Q: The target is the BLUF domain protein from Chthoniobacter flavus: MARNEANIGTMVTTKGSTVLHSVLYVSTAQVLFTAPRMEELLTKSRASNARQQITGLLLYRDGAFMQFLEGPEGAVERLFRKIKADERHFAIVTISEGAIPQRRFPDSPMGFHNLRDHAVRALPGFAEFAETSLSMSEFCDEPGRAMQLLGVFERGR

The starting minibinder is: METEYEKALKEAKEITKEMEKKLEEMIKNGMSKEEAKKEALKYLDKNPYIPPLSKVNRIDLFLKKFD

Predicted complex (target, then binder):
Amino acid sequence: MARNEANIGTMVTTKGSTVLHSVLYVSTAQVLFTAPRMEELLTKSRASNARQQITGLLLYRDGAFMQFLEGPEGAVERLFRKIKADERHFAIVTISEGAIPQRRFPDSPMGFHNLRDHAVRALPGFAEFAETSLSMSEFCDEPGRAMQLLGVFERGR
Amino acid sequence: METEYEKALKEAKEITKEMEKKLEEMIKNGMSKEEAKKEALKYLDKNPYIPPLSKVNRIDLFLKKFD
Repeated sequence: MARNEANIGTMVTTKGSTVLHSVLYVSTAQVLFTAPRMEELLTKSRASNARQQITGLLLYRDGAFMQFLEGPEGAVERLFRKIKADERHFAIVTISEGAIPQRRFPDSPMGFHNLRDHAVRALPGFAEFAETSLSMSEFCDEPGRAMQLLGVFERGR
Repeated sequence: METEYEKALKEAKEITKEMEKKLEEMIKNGMSKEEAKKEALKYLDKNPYIPPLSKVNRIDLFLKKFD
């Protein structure tokens, strides 16, 4: 009692360190990413994300990106700031952002799919996205549709 | 020494900056956004590394400044 009154507010430790945060965004590559260049990006991202307890998914098609990131709020926010400053893409539009109750991609520091790959075309639920351009105009007013696309690549939602 | 990717990135950024300058002039001189967009696309088509969606998005993002 006396301790709380003497050190107002400081006696209550914040226990929100378990709050998960997510960001879903689309963006446009400045130039086409070749497969070797994409692999370099993924290698660096996976190492960094694993250290920061970040998981997620990166989708690519014809110079367009869609990325979902999830993890500790501070880590996700810092990463997203770096992503927004990355000169290799632009026209970055946030589709969804905020606290989430659980991870959607818990086993993957950065999953990746090129939507032109034949293996993707065979996935259950992908057919209605076969012609997607990953564009802002396709998803900005329909975040549920973007979440549905992510769901094609989830395991056991 | 620059890699091919770094060179392509540099060239794409340069032509985009030139396109933005040209687009601003066209709008200021009274050209409609639709007409200016068509001219800007022709300008960006000179660069072989910029994907079609990237060309449209560069122009649309810049034109939002005139709303």

A: All structures here, and the effects of all mutations, come from prediction rather than measurement.

Q: What does R58E do in the first trial?

A: Computed binding goes down. Arg58, in the binder's third helix, hydrogen-bonds to the side chain and backbone of target Gln30 and rests against Phe90. With glutamate, no reliable bound arrangement emerges. A negative charge may be unwelcome beside this loop's backbone oxygens.

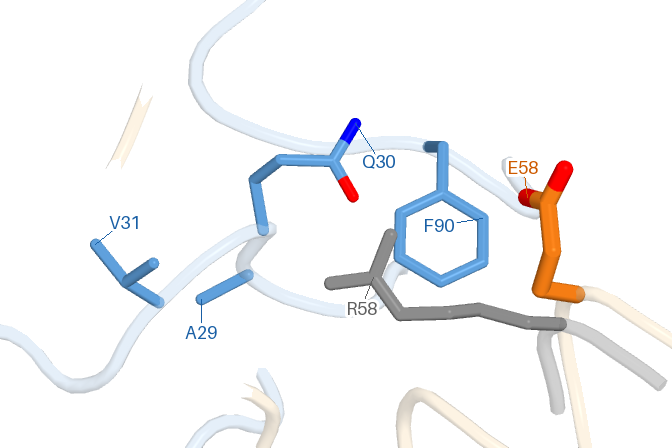
R58E near target Gln30 and Phe90, with the old side chain gray, the new one orange and target residues blue. Here and below, any dashes link polar atoms that lie close in one sampled model; the description keeps to bonds found in a majority of the models.

Q: How does A12Q fare?

A: It is a poorer predicted binder. Ala12, in the first helix, only grazes target Gln30 and Val31. Glutamine is longer and polar, but its placement is too uncertain to show what goes amiss.

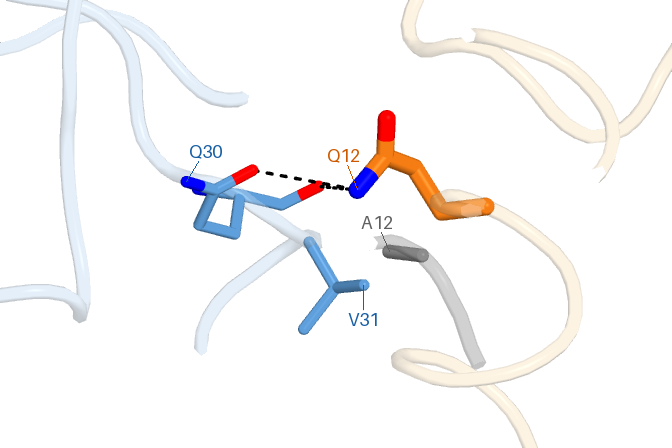
A12Q beside target Gln30 and Val31.

Q: What about L61M?

A: Predicted affinity is about the same. Leu61, in the third helix, touches target Ala91, and the longer methionine also reaches Val93 and Met136. Meanwhile, binder Pro51 loses contact with target Gly63, which may offset the gain. Leucine stays.

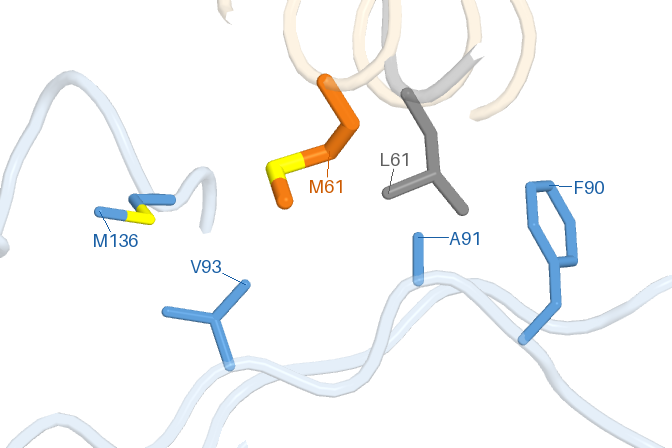
L61M with target Ala91, Val93 and Met136.

Q: And N57D?

A: Computed binding holds steady. Like Asn57 in the third helix, the similarly shaped aspartate hydrogen-bonds to target Thr28, and it also touches Phe90. Keeping that bond seems to matter more than the charge. The parent sequence is unchanged.

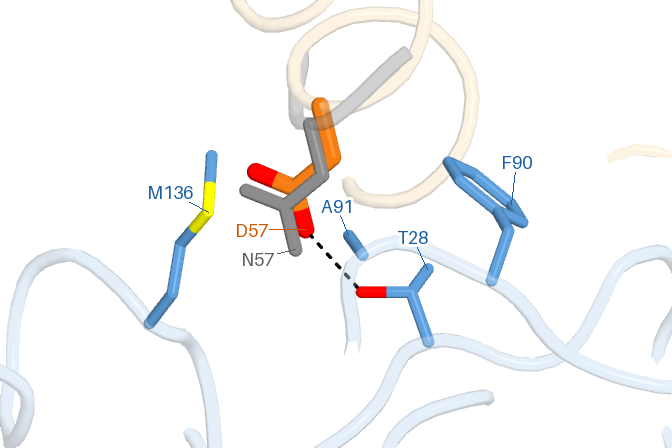
N57D near target Thr28 and Phe90.

Q: What happens with L53Q and R58I together?

A: The modelled interface deteriorates, with no dependable docking position. Leu53, in the third helix, lies against target Ser133 and becomes polar, while isoleucine cannot make Arg58's hydrogen bonds to target Gln30. Either mutation could be responsible.

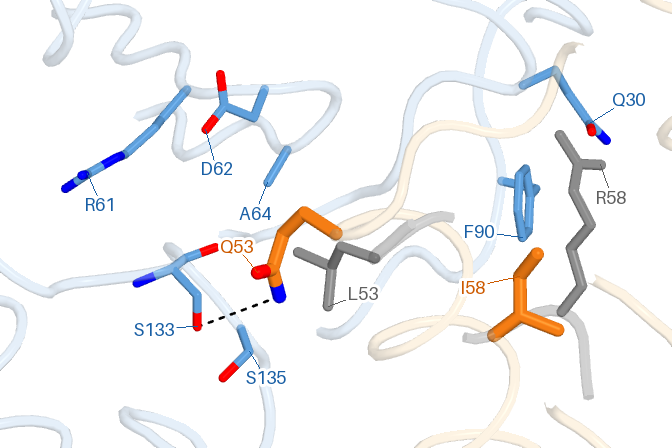
L53Q and R58I with target Gln30, Phe90 and Ser133.

Q: How about L9K with S54D?

A: This is expected to be a far weaker binder, and its placement is unresolved. Leu9, in the first helix, leans on target Gln30. Ser54, in the third, hydrogen-bonds to the backbone of target Ala29 and touches Phe90. Charges may be costly in these sheltered spots, but the two effects cannot be separated.

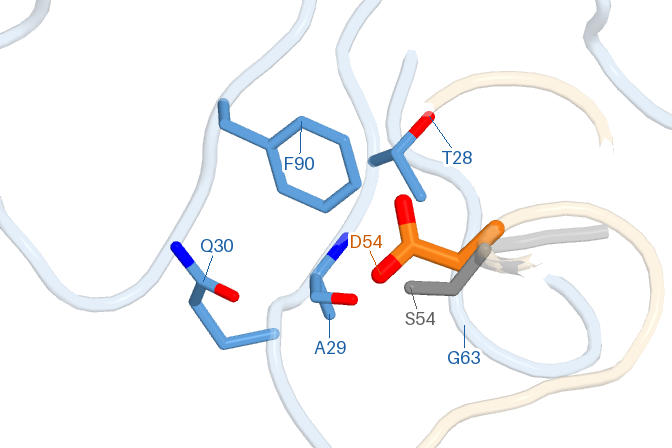
S54D, overlaid on the earlier design's pose, near target Ala29 and Phe90.

Q: And N57D combined with R58I?

A: Predicted affinity is lower, again without a trustworthy complex. N57D alone is tolerated, so suspicion falls on R58I, whose branched, nonpolar side chain may fit badly between target Gln30 and Phe90.

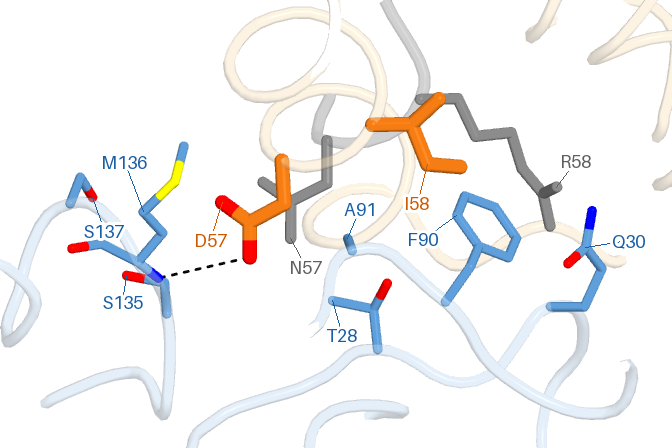
N57D and R58I with target Thr28, Gln30 and Phe90.

Q: What comes of L9F and K64M?

A: Computed binding hardly moves. Phe9 keeps leucine's contact with target Gln30 and extends to Glu87. Lys64, in the third helix, only brushes target Met136, and methionine makes no lasting contact there. A larger hydrophobic residue seems acceptable at position 9, but neither mutation is kept.

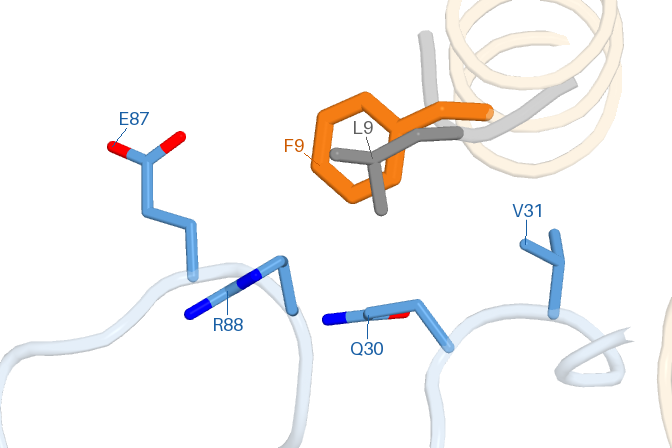
L9F near target Gln30 and Glu87.

Q: What does R58A do?

A: It is neither a better nor a poorer predicted binder. Alanine gives up the hydrogen bonds to target Gln30 but still touches Phe90, and binder Ser54 gains a bond to the backbone of target Gly63. Arginine's bonds therefore look dispensable, suggesting that glutamate and isoleucine bring problems of their own. Arg58 remains.

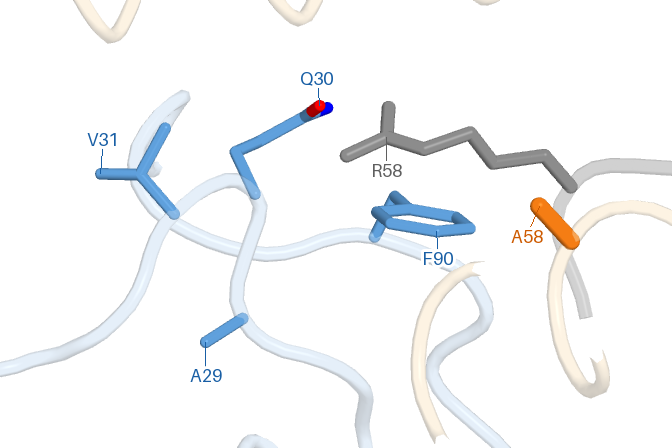
R58A beside target Gln30 and Phe90.

Q: How does N47Y fare?

A: Predicted affinity is higher, and this variant becomes the parent sequence. Position 47 lies in the binder loop before the third helix, and neither asparagine nor tyrosine holds a contact with the target. The ring might steady the loop, but the contacts do not explain the gain.

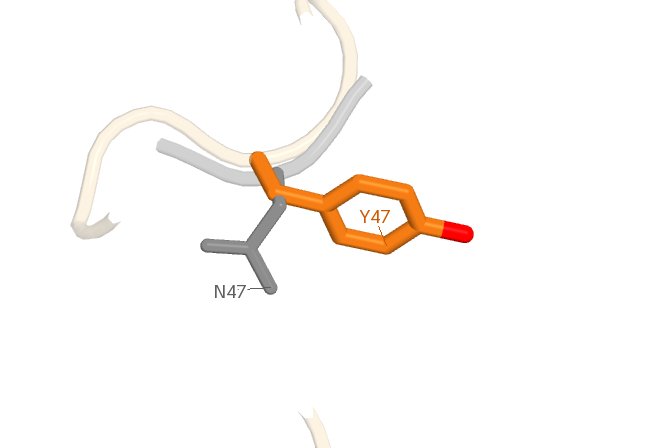
N47Y, with no target residue close enough to be drawn.

Q: What about I50V?

A: Computed binding goes down, so Ile50 stays. In the same loop, isoleucine skims target Gln30, while the shorter valine makes no steady contact. Binder Leu53 also loses target Ser135, and binder Ser54 loses Phe90. Isoleucine's extra carbon may help position the start of the third helix.

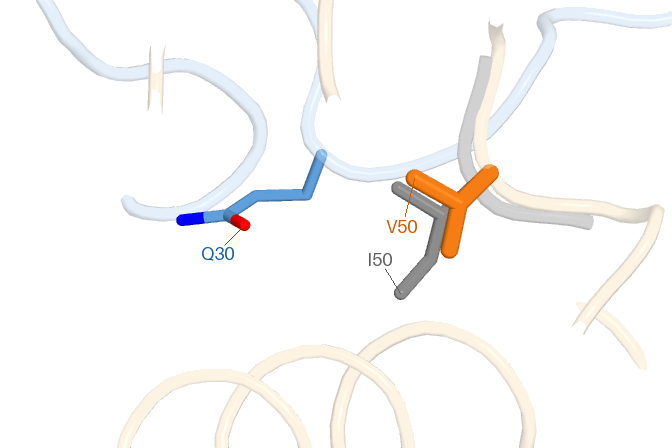
I50V near target Gln30.

Q: And Y49M?

A: The modelled interface is about as good as before. Loop residue Tyr49 rests on target Val31 and forms a backbone-to-backbone hydrogen bond with Leu32. Methionine loses the Val31 contact but keeps the bond, so the main chain seems to matter most here. Tyrosine is retained.

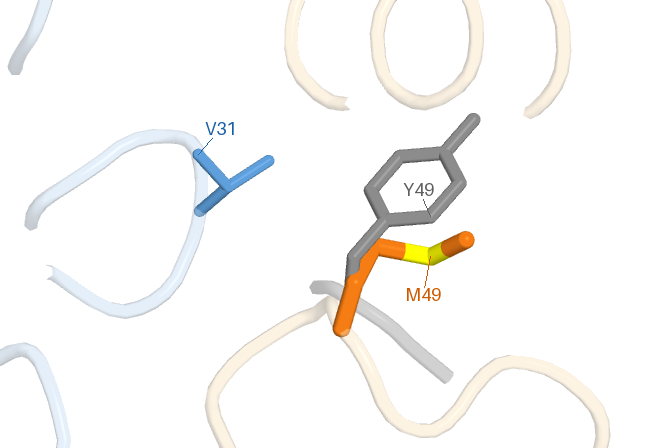
Y49M beside target Val31.

Q: What happens when A12Q is paired with R58K?

A: The result is a far better predicted binder, and both mutations enter the parent sequence. Gln12 sits against target Gln30 and Val31, which alanine only grazes, and binder Leu9 now reaches Val31. Lys58 keeps a hydrogen bond to target Gln30 and the Phe90 contact, dropping the backbone bond. Since A12Q alone lowers predicted affinity in the starting design, glutamine may need the shorter lysine, or Tyr47, to fit. Neither mutation earns the credit alone.

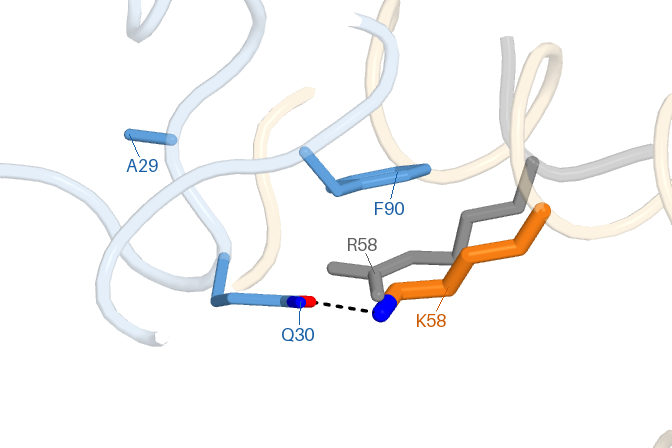
R58K with target Ala29, Gln30 and Phe90.

Q: How do Y5W and L53F fare together?

A: They give a poorer predicted binder and are dropped. In the first helix, Trp5 keeps tyrosine's contacts with target Val31, Phe33, Arg37 and Arg88, and adds a hydrogen bond to the Leu32 backbone. Phe53 touches target Ser133 instead of Ser135, and binder Leu9 loses Val31. Either larger ring could be shifting the fit.

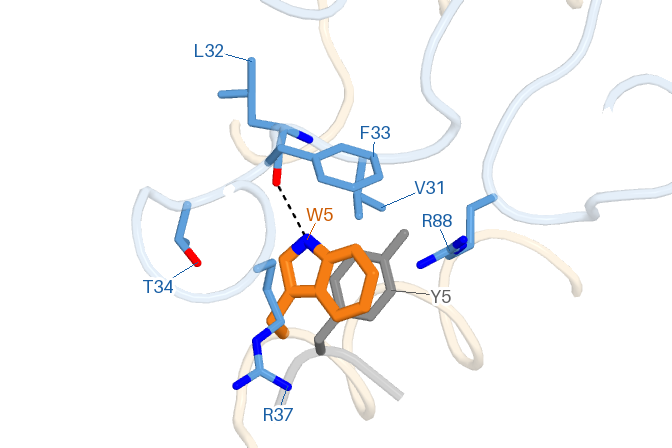
Y5W among target Val31, Leu32, Phe33, Arg37 and Arg88.

Q: And Y5W with S54G?

A: The modelled interface improves, and both mutations are carried forward. Trp5 again bonds to the backbone of target Leu32, probably through its ring NH, and lies against Phe33, Arg37 and Arg88, though no longer Val31. Ser54 rests on target Phe90, whereas glycine just brushes it and Thr28, perhaps letting the helix settle closer. This hints that L53F is the liability in the previous trial, though none of these mutations appears alone.

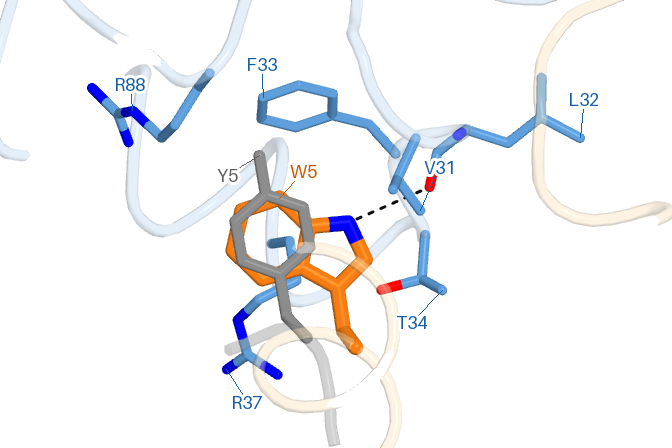
Y5W with target Leu32, Phe33, Arg37 and Arg88.

Q: What does P51K do?

A: Predicted affinity is far lower, and no convincing complex forms. Pro51, in the binder loop, nestles among target Ala29, Val31, Leu32 and Gly63. A compact, rigid ring suits this largely nonpolar niche, while lysine probably buries a charge and loosens the loop.

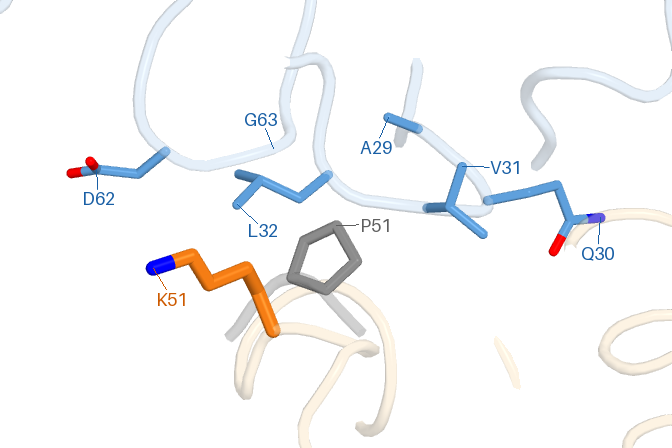
P51K among target Ala29, Val31, Leu32 and Gly63.

Q: What about W5R?

A: Computed binding goes down sharply. Arginine still touches target Phe33 and Arg37, but loses the hydrogen bond to Leu32 and brings its positive charge close to Arg88. Repulsion is a likely cause, since an aromatic ring can lie against arginines without that penalty.

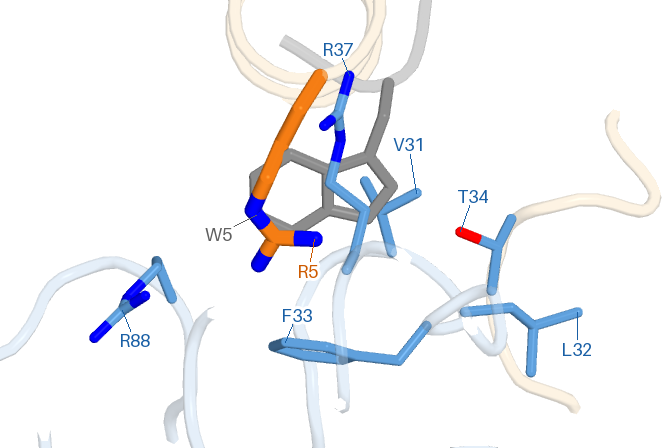
W5R near target Phe33, Arg37 and Arg88.

Q: How about L53N with K58F?

A: This is expected to be a much weaker binder, with no reliable placement. Asparagine replaces the leucine touching target Ser135 with something polar, and phenylalanine puts a bulky ring where lysine bonds to target Gln30. Both could contribute.

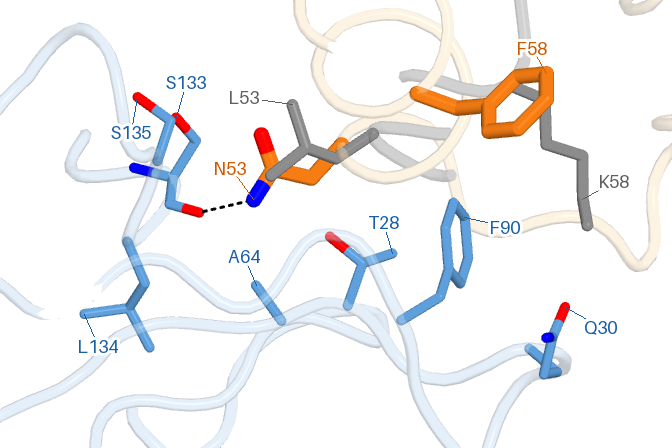
L53N and K58F with target Gln30, Phe90 and Ser135.

Q: And Q12S with K58Y?

A: The modelled interface deteriorates greatly. Ser12 hydrogen-bonds to the side chain and backbone of target Gln30 but loses Val31. Tyr58 touches target Phe90 and Ala91 without bonding to Gln30. Elsewhere, binder Lys13, Thr16 and Leu53 gain contacts with target Gln30, Phe90 and Arg61, respectively. However, binder Tyr49 loses Val31, Leu53 loses Ser135, and Asn57 loses its bond to Thr28. The binder appears to shift, and the new hydrogen bonds do not compensate.

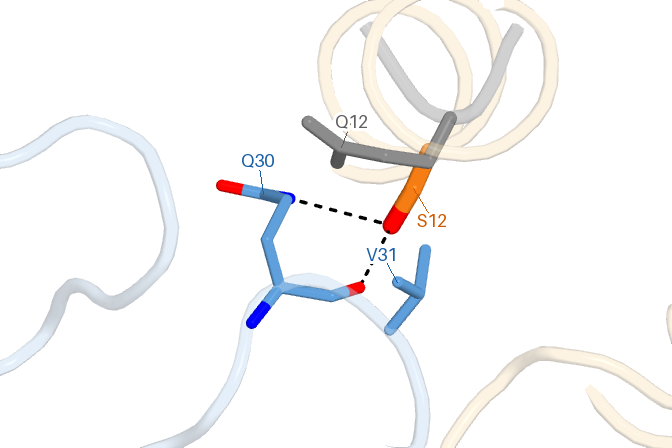
Q12S beside target Gln30 and Val31.

Q: Which design is best overall?

A: The one carrying Y5W, A12Q, N47Y, S54G and R58K. It is a far better predicted binder than the start, and its interface is modelled with confidence.

Its sequence is: METEWEKALKEQKEITKEMEKKLEEMIKNGMSKEEAKKEALKYLDKYPYIPPLGKVNKIDLFLKKFD

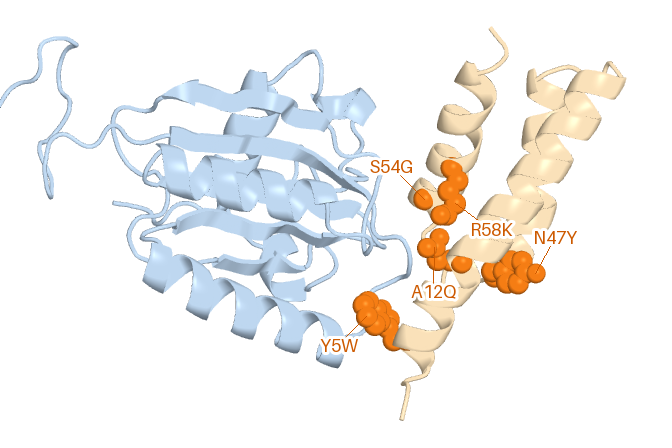
The final complex, with the target pale blue, the binder pale orange and the side chains that differ from the start as orange spheres.

Q: What does this target want from a binder?

A: The predictions favor a close fit around the target loop from Ala29 to Phe33 and the neighboring stretch from Glu87 to Ala91.

In the binder's first helix, they favor an aromatic residue at position 5, against target Phe33, Arg37 and Arg88. Ala8, a hydrophobic residue at 9 and Gln12 cover target Val31 and Gln30, with Gln12 favored only alongside Lys58. Lys13 forms a salt bridge with target Glu87.

In the binder's loop, they favor Pro51 in its nonpolar niche, Ile50 beside it, the backbone bond from position 49 to target Leu32, and Tyr47 for reasons that remain unclear.

In the third helix, they favor leucine at 53, a small uncharged residue at 54, a hydrogen-bonding partner for target Thr28 at 57, lysine at 58 between target Gln30 and Phe90, and leucine or methionine at 61 against target Ala91.

They disfavor arginine at 5, lysine at 51, valine at 50 and glutamate at 58. On weaker evidence from paired mutations, they also disfavor charges at 9 or 54, replacing Leu53, and branched or aromatic side chains at 58.